The target is a DUF3577 domain-containing protein from Gammaproteobacteria.

Target sequence: MSKPTENTTTSSATAENNRYFNEYANGIGYLNSIREFGAEGKPERYAAQVSVIQGPADNVHYEYHDLVISSETVLGVVLEHREAIEAEDANVLIRFNMANPRAKAFIYKQGERAGELGAAIGGFLTRIHSMKINGELVYEDQRTFDDHEGTPQVANG

Starting binder sequence: SDAARDEAERKAAEFFAVRREALELLARRAKEGHDSSDHGVSMELQEIIDRTKLKINEFKAQGYAGASDEALEELARELVRNAKQVRALMRELQ

Here is the predicted structure of the unmutated complex.
Amino acid sequence: MSKPTENTTTSSATAENNRYFNEYANGIGYLNSIREFGAEGKPERYAAQVSVIQGPADNVHYEYHDLVISSETVLGVVLEHREAIEAEDANVLIRFNMANPRAKAFIYKQGERAGELGAAIGGFLTRIHSMKINGELVYEDQRTFDDHEGTPQVANG
Amino acid sequence: SDAARDEAERKAAEFFAVRREALELLARRAKEGHDSSDHGVSMELQEIIDRTKLKINEFKAQGYAGASDEALEELARELVRNAKQVRALMRELQ
Repeated sequence: MSKPTENTTTSSATAENNRYFNEYANGIGYLNSIREFGAEGKPERYAAQVSVIQGPADNVHYEYHDLVISSETVLGVVLEHREAIEAEDANVLIRFNMANPRAKAFIYKQGERAGELGAAIGGFLTRIHSMKINGELVYEDQRTFDDHEGTPQVANG
Repeated sequence: SDAARDEAERKAAEFFAVRREALELLARRAKEGHDSSDHGVSMELQEIIDRTKLKINEFKAQGYAGASDEALEELARELVRNAKQVRALMRELQ
């Protein structure tokens, strides 16, 4: 005697029709600040502003990133160290992964660059491999495989 | 020199005071539903305060002692200019 099971799910067929495409990047940069956003009464969301190091070691330049913190693991690490990260004298160096880079343009209104186009790289901060604060290692992700936590998934869009 | 170092440190402290005011403004705007990630002026403000902090902290990491007087004087002038720009951007947001 067999019974139909309730765990047959229509989500399998729906999931196969709802594809999500992601682009990945990684880098090393200075975590400059943590920004809260979201109106009162809405879920709080966080972004990390990262000055990503690029170029030859003896002539580096910085590319400014504004990354939504989309991983619960990353958020936990950042909030645990928030006071130290926000300290005025903090140099916070991270090795990290991100997803879905996008250009976020603005026009400078002030200063020598007034009228010029500025840009930040948007996206999702998906993993912190390591964090050093003022040269001291304070966090290291022990996972040895890629974890796609915080990467957009098939769900609501 | 001691004089160039003291002036740079003084201007850095003044910039950090301005930065605190700017961050408080940005936090208030976020709570009011003015998401700074979607506003060009807010992006410019965030970028300049983050870039300036990074520069100050690079000098501080060496105790300012590794910098020439010319570099310290240039830092001090840049800090004055950046504080002025930050205050102008804050006025636009208010």

All structures and outcomes below are computed predictions, and none has been checked by experiment.

## Round 1

The starting binder served as the first working design. L89→K replaced a leucine on its third helix that lay against target Q110. Predicted affinity fell sharply. The lysine still reached Q110, but binder E44 lost its packing on target K109 and its hydrogen bond to the Q110 backbone. A positive charge so near K109 may have unsettled this loop.

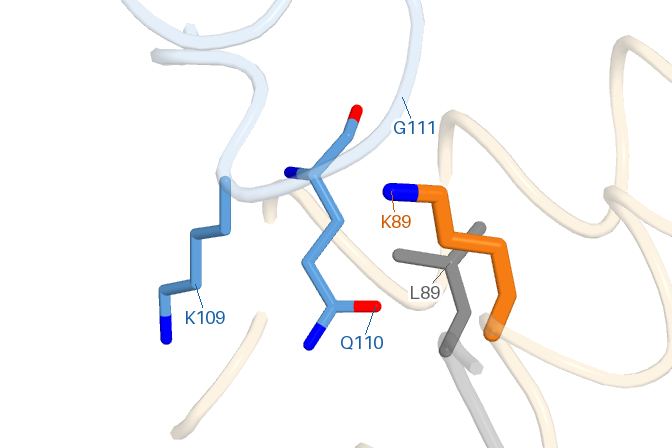
L89→K near target K109, Q110 and G111, with the old side chain gray, the new one orange and the target's residues blue. The close-ups each come from a single predicted structure, whose polar contacts are dashed; a bond that most other predictions lack is treated as absent in the text.

## Round 2

Q46→N + D50→Y + E92→W changed three polar binder residues. Q46 and D50 had hydrogen-bonded to target S33 and Y64, and E92 to target Q110. The calculation strongly disfavored the combination. No reliable pose emerged, so crowding by the new rings is only a guess, and no single edit can be blamed.

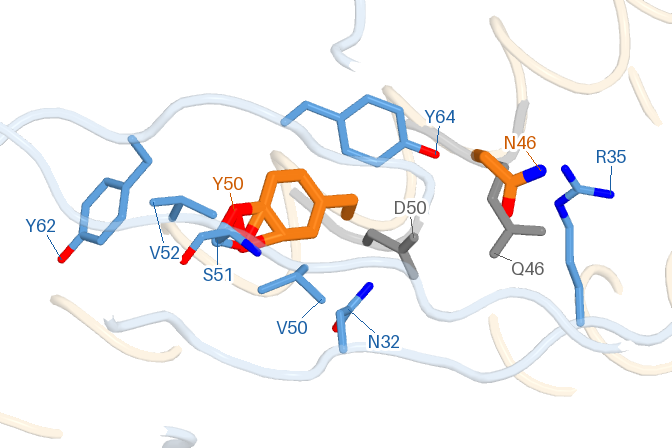
D50→Y and Q46→N with target N32, R35, S51, Y62 and Y64.

## Round 3

L89→Y put an aromatic ring in place of the binder leucine touching target Q110. Predicted affinity decreased. The tyrosine lay against target K109 and Q110 and hydrogen-bonded to the K109 backbone. Binder E44 gained a salt bridge to K109 but lost its packing on target Y108 and K109 and its bond to the Q110 backbone. Both replacements for leucine disturbed E44, which probably outweighed any new contacts.

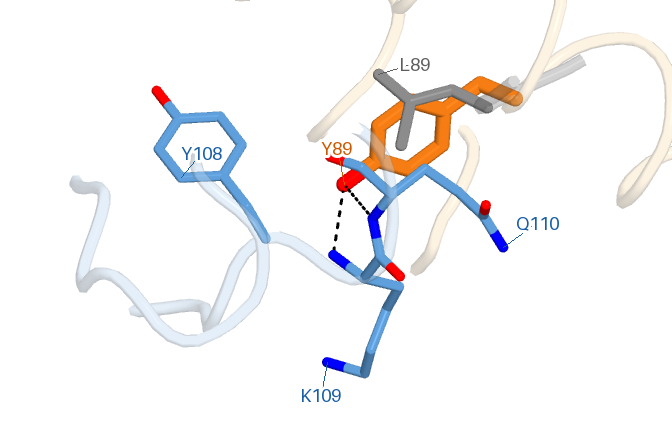
L89→Y beside target Y108, K109 and Q110.

## Round 4

V41→A + D50→S + Q85→R altered a binder valine that grazed target K109, the aspartate bonded to target S33 and Y64, and a glutamine resting on target Q110 and G111. This variant was predicted to bind much more weakly. A41 made no lasting contact, R85 kept only Q110, and S50 touched Y64 and hydrogen-bonded to target N32. Losing the aspartate's bonds or adding positive charge near K109 could each have contributed.

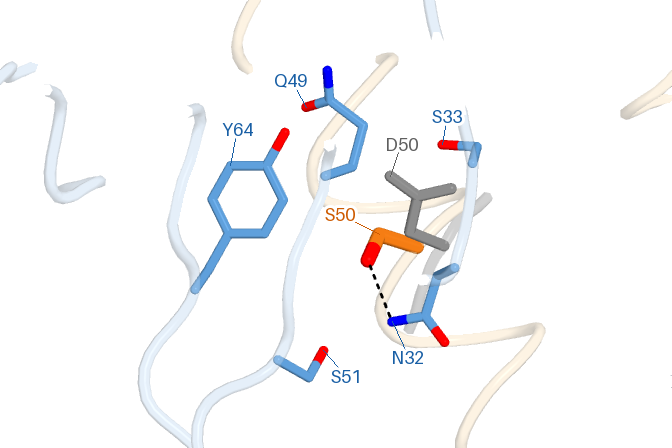
D50→S among target N32, S33, Q49, S51 and Y64.

## Round 5

A88→L enlarged a third-helix binder residue in contact with target Q110. Predicted affinity hardly moved, and the edit was not kept. Leucine touched the same glutamine, and binder V41 settled against target K109. There seemed to be room here, but little reward for filling it.

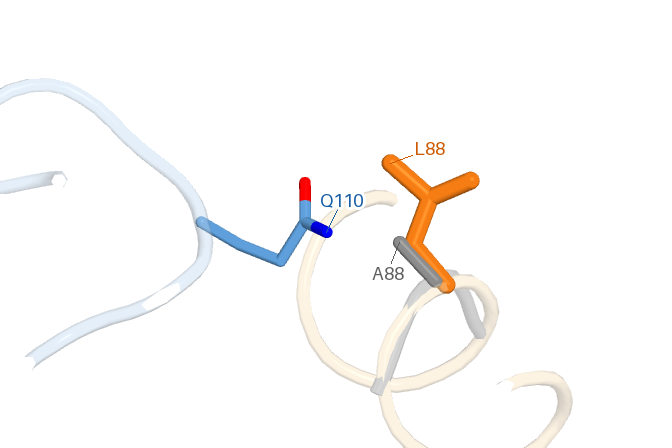
A88→L next to target Q110.

## Round 6

R20→M + K53→D + E92→Q removed the binder side chains that formed a salt bridge with target E88 and hydrogen bonds with the target A90 backbone and Q110. Predicted affinity dropped steeply, and the model found no trustworthy pose. Stripping positive charge from beside the target's acidic E88 and D89, while adding an aspartate, is a plausible cause, though the edits were not separated.

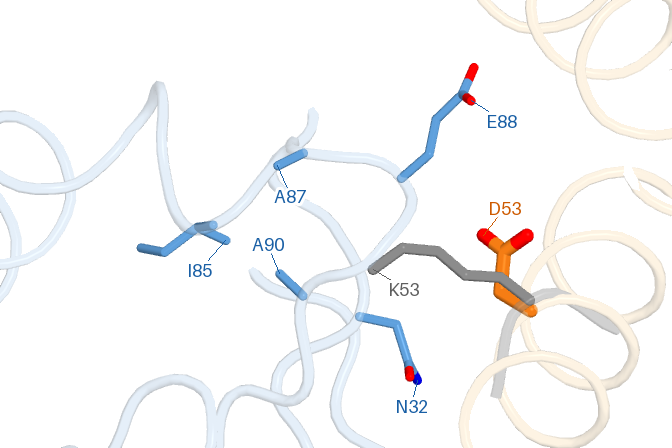
K53→D, overlaid on the earlier design's pose, with target N32, A87, E88 and A90.

## Round 7

E47→A shortened a glutamate on the binder's second helix that lay against target Y64 and hydrogen-bonded to target Y108. The edit was heavily disfavored by the calculation. Alanine still touched Y64 but could not bond to Y108, and binder E44 again lost its K109 packing and Q110 backbone bond. The glutamate probably both anchored the helix and helped hold the target's loop in reach of E44.

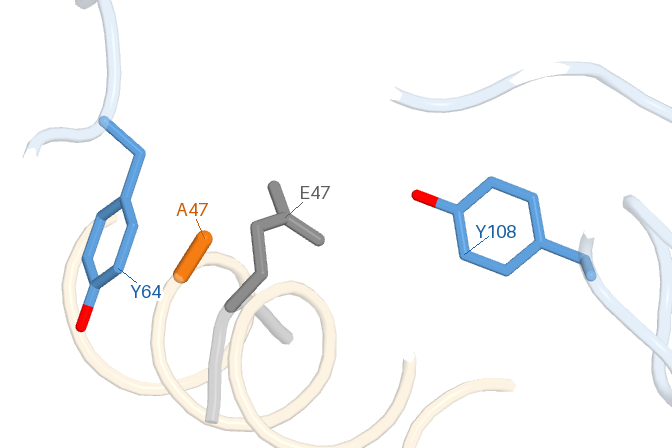
E47→A with target Y64 and Y108.

## Round 8

F16→L + S36→E + Q85→D involved one residue on each binder helix. F16 had rested on target E88, S36 had no consistent partner, and Q85 had touched target Q110 and G111. Predicted affinity rose, and this became the working design.

L16 stayed on E88, binder E36 brushed target R35, and D85 stayed on Q110. Binder Q46 moved its hydrogen bond from target S33 to R35, while binder E92 traded its Q110 bond for a salt bridge with target K109. Extra negative charge near R35 and K109 may have helped, but the credit belongs to the set.

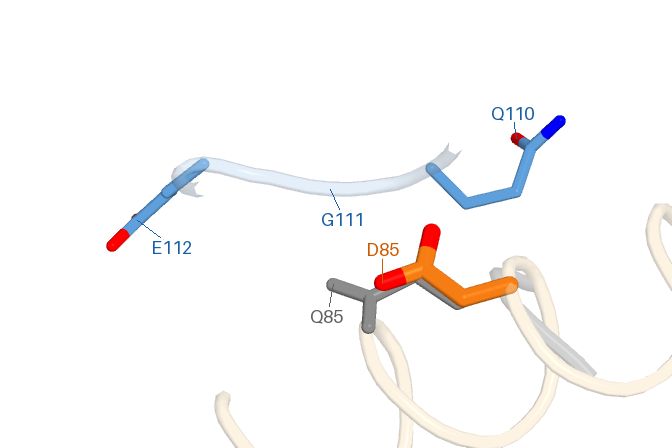
Q85→D beside target Q110, G111 and E112.

## Round 9

Q46→Y replaced the second-helix glutamine, which now hydrogen-bonded to target R35 and, through the backbone, to target Y64. The variant was predicted to bind more tightly and was carried forward. The ring packed against target R35, Q49 and Y64. Binder D50 lost its hydrogen bonds to target S33 and Y64, so broad contact with the target's strands was apparently worth more than those polar links.

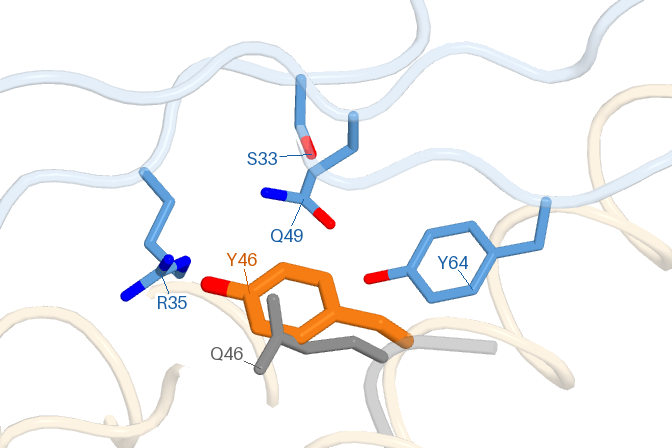
Q46→Y among target S33, R35, Q49 and Y64.

## Round 10

E44→K reversed the charge of a binder residue that packed on target F106, Y108 and K109 and hydrogen-bonded to the backbone of K109 and Q110. Predicted affinity decreased greatly. The binder shifted, and the lysine only skimmed target Y108 and R113. A carboxylate can accept hydrogen bonds from backbone amides, whereas lysine cannot and was probably also repelled by K109.

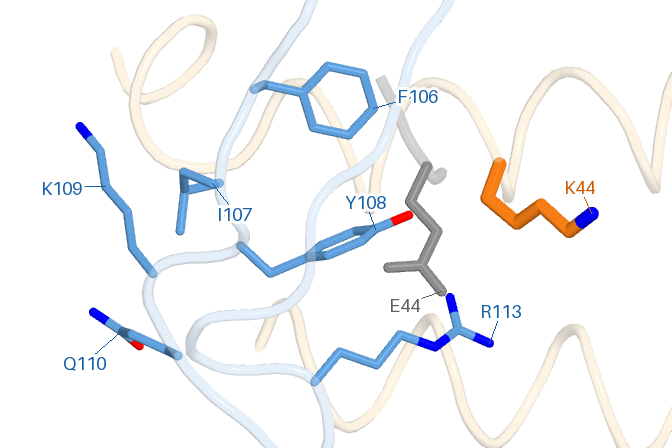
E44→K near target F106, Y108, K109, Q110 and R113.

## Round 11

L16→F + K31→Y + D50→L changed binder residues that touched target E88, grazed target E40 and lay on target N32, respectively. The calculation disfavored them by a wide margin. F16 remained on E88, Y31 met target G41, and L50 packed on target N32, S51 and Y64, while binder E58 lost its hydrogen bond to target Y62. Leucine may suit that polar patch poorly, but its effect was not isolated.

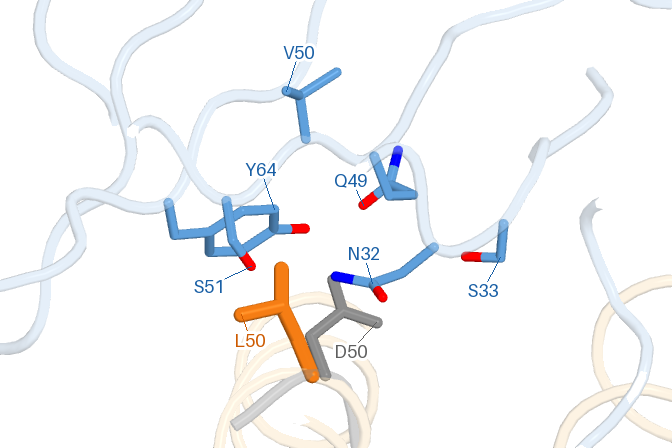
D50→L with target N32, S33, Q49, S51 and Y64.

## Round 12

D35→S + E44→N + E47→R removed three acids from the binder's second helix. D35 had lightly touched target R35 and F37, E44 had held the target's K109–Q110 backbone, and E47 had bonded to target Y108. Predicted affinity fell a long way. In a shifted pose, S35 bonded to the target G38 backbone, N44 kept only target F106, and R47 lay on target Y64 and F106. Losing the hydrogen bonds of both glutamates was the likely cause, consistent with rounds 7 and 10.

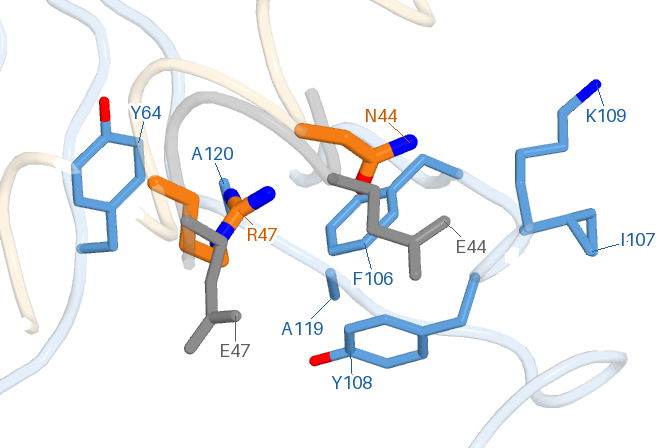
E44→N and E47→R with target Y64, F106, Y108 and K109.

## Round 13

K60→P replaced a second-helix binder lysine that only just reached target D89. Predicted affinity was essentially unchanged, and the working design kept its lysine. Proline made no stable target contact. It usually disrupts helices, but may have been tolerated because this position lies near the helix's end.

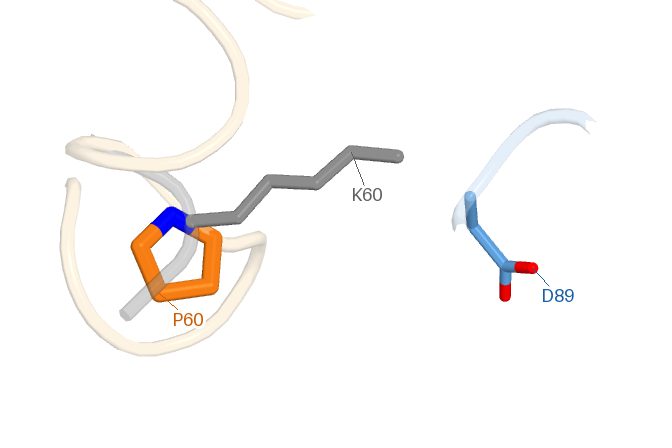
K60→P near target D89.

## Round 14

R51→S shortened a second-helix binder arginine that had no persistent target contact. Predicted affinity increased, and the edit joined the working design. Serine packed against target Y64, and binder A30 gained a backbone hydrogen bond with target G38, although binder E47 left target F106. Removing a long, charged side chain with no target partner may have let the helix sit more snugly.

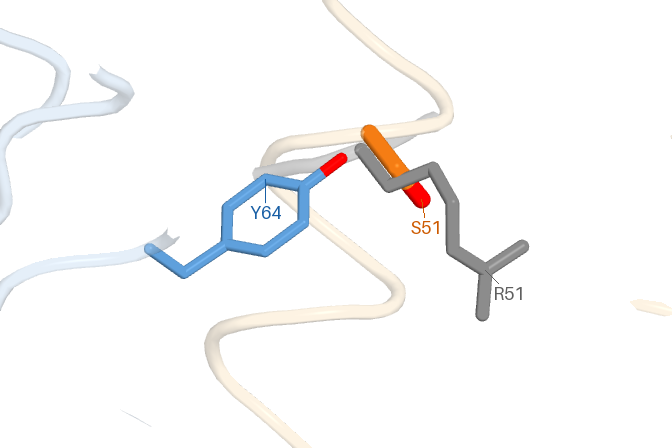
R51→S next to target Y64.

## Round 15

D50→E lengthened the binder aspartate lying on target N32 and Y64 by one carbon. The variant was predicted to bind more weakly. Glutamate kept N32 and hydrogen-bonded to target S33, but left Y64, and the bond between binder A30 and target G38 disappeared. With the charge unchanged, the result suggests that side-chain length matters here.

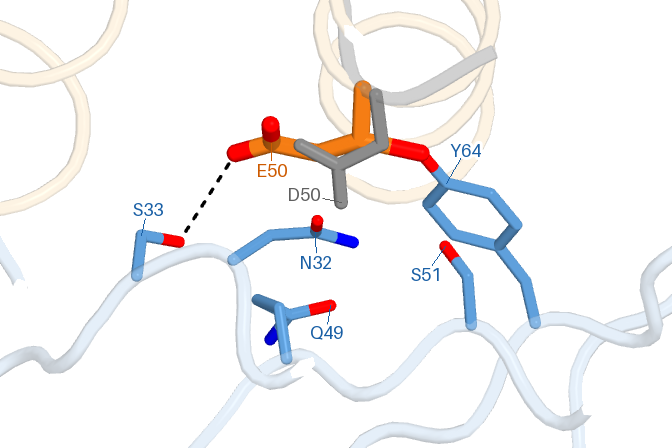
D50→E among target N32, S33, Q49, S51 and Y64.

## Round 16

L16→A + E44→Y + S51→T changed the binder's contacts with target E88, the K109–Q110 backbone and Y64, respectively. The combination was strongly disfavored by the calculation and yielded no dependable pose. Given round 10, the loss of E44 is the leading suspect, though the other edits may have contributed.

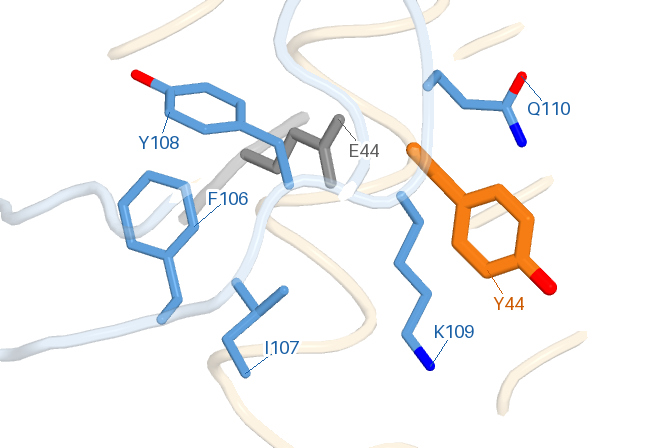
E44→Y, overlaid on the earlier design's pose, with target F106, Y108, K109 and Q110.

## Round 17

L16→V trimmed the first-helix binder residue resting on target E88. Predicted affinity held about level, so leucine stayed. Valine kept the E88 contact, though binder A30 lost its bond to target G38. Either aliphatic side chain seemed adequate.

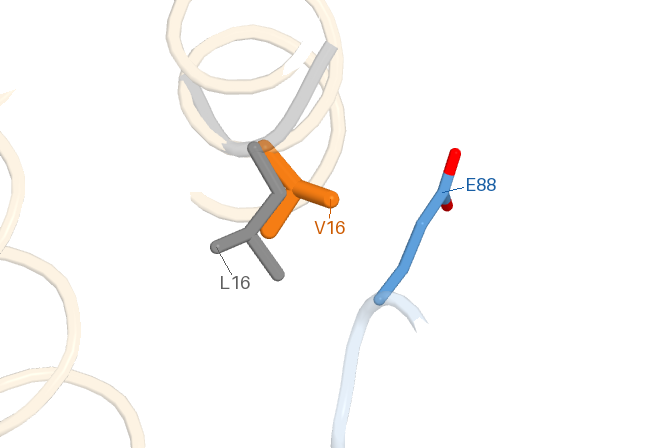
L16→V against target E88.

## Round 18

K53→L replaced the binder lysine that hydrogen-bonded to the target A90 backbone. The calculation showed no clear preference, and the edit was not adopted. Leucine made only glancing contact with target N32 and E88, and binder R20 lost its salt bridge to E88. These polar contacts appeared dispensable, so their loss alone seems unlikely to explain round 6.

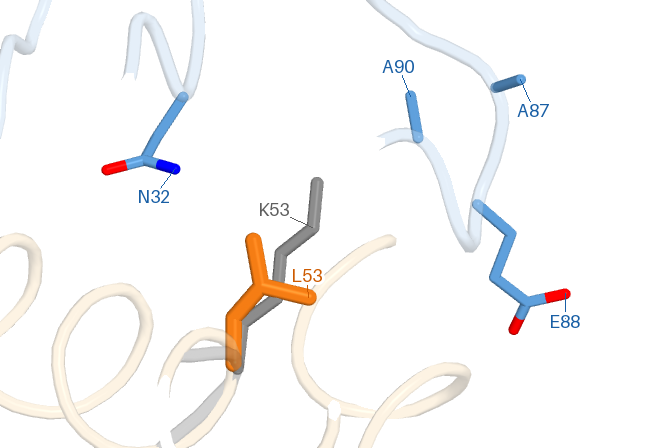
K53→L near target N32, A87, E88 and A90.

## What the predictions favor

The best design came from round 14 and carried F16→L + S36→E + Q46→Y + R51→S + Q85→D. Its interface was modelled with confidence, and it was predicted to bind much more tightly than the starting binder.

Final sequence: SDAARDEAERKAAEFLAVRREALELLARRAKEGHDESDHGVSMELYEIIDSTKLKINEFKAQGYAGASDEALEELARELVRNAKDVRALMRELQ

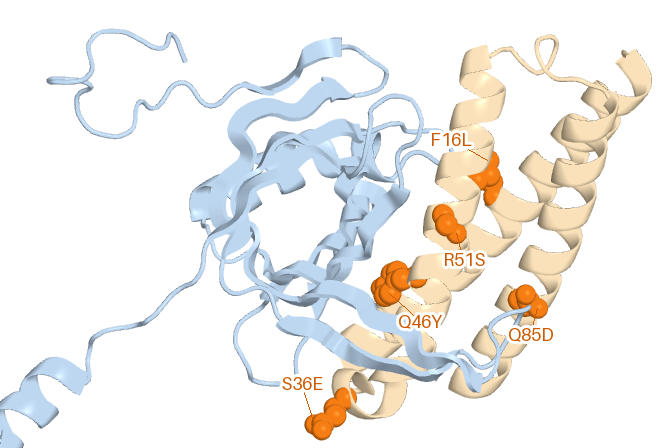
The whole final complex, with the target pale blue, the binder pale orange and side chains that differ from the start as orange spheres.

The binder's second helix carried the interface. The predictions favored glutamate at binder position 44, to grip the target's K109–Q110 backbone, and at 47, to bond with target Y108. They preferred tyrosine to glutamine at 46, over target R35 and Q49, aspartate to glutamate at 50, and a small serine to arginine at 51, beside target Y64. Binder M43 on target F106 and L54 on target Y30 and Y62 added hydrophobic packing, but were never varied.

On the binder's third helix, leucine at 89 was favored over lysine or tyrosine. Acids at 85 and 92 appeared to suit the target's K109–Q110 loop, although neither was tested alone. Binder positions 16, 53, 60 and 88 each accepted an edit with little predicted effect. The calculations argued against replacing E44 or E47, placing positive charge near target K109, and adding contacts that loosen E44's hold on that loop.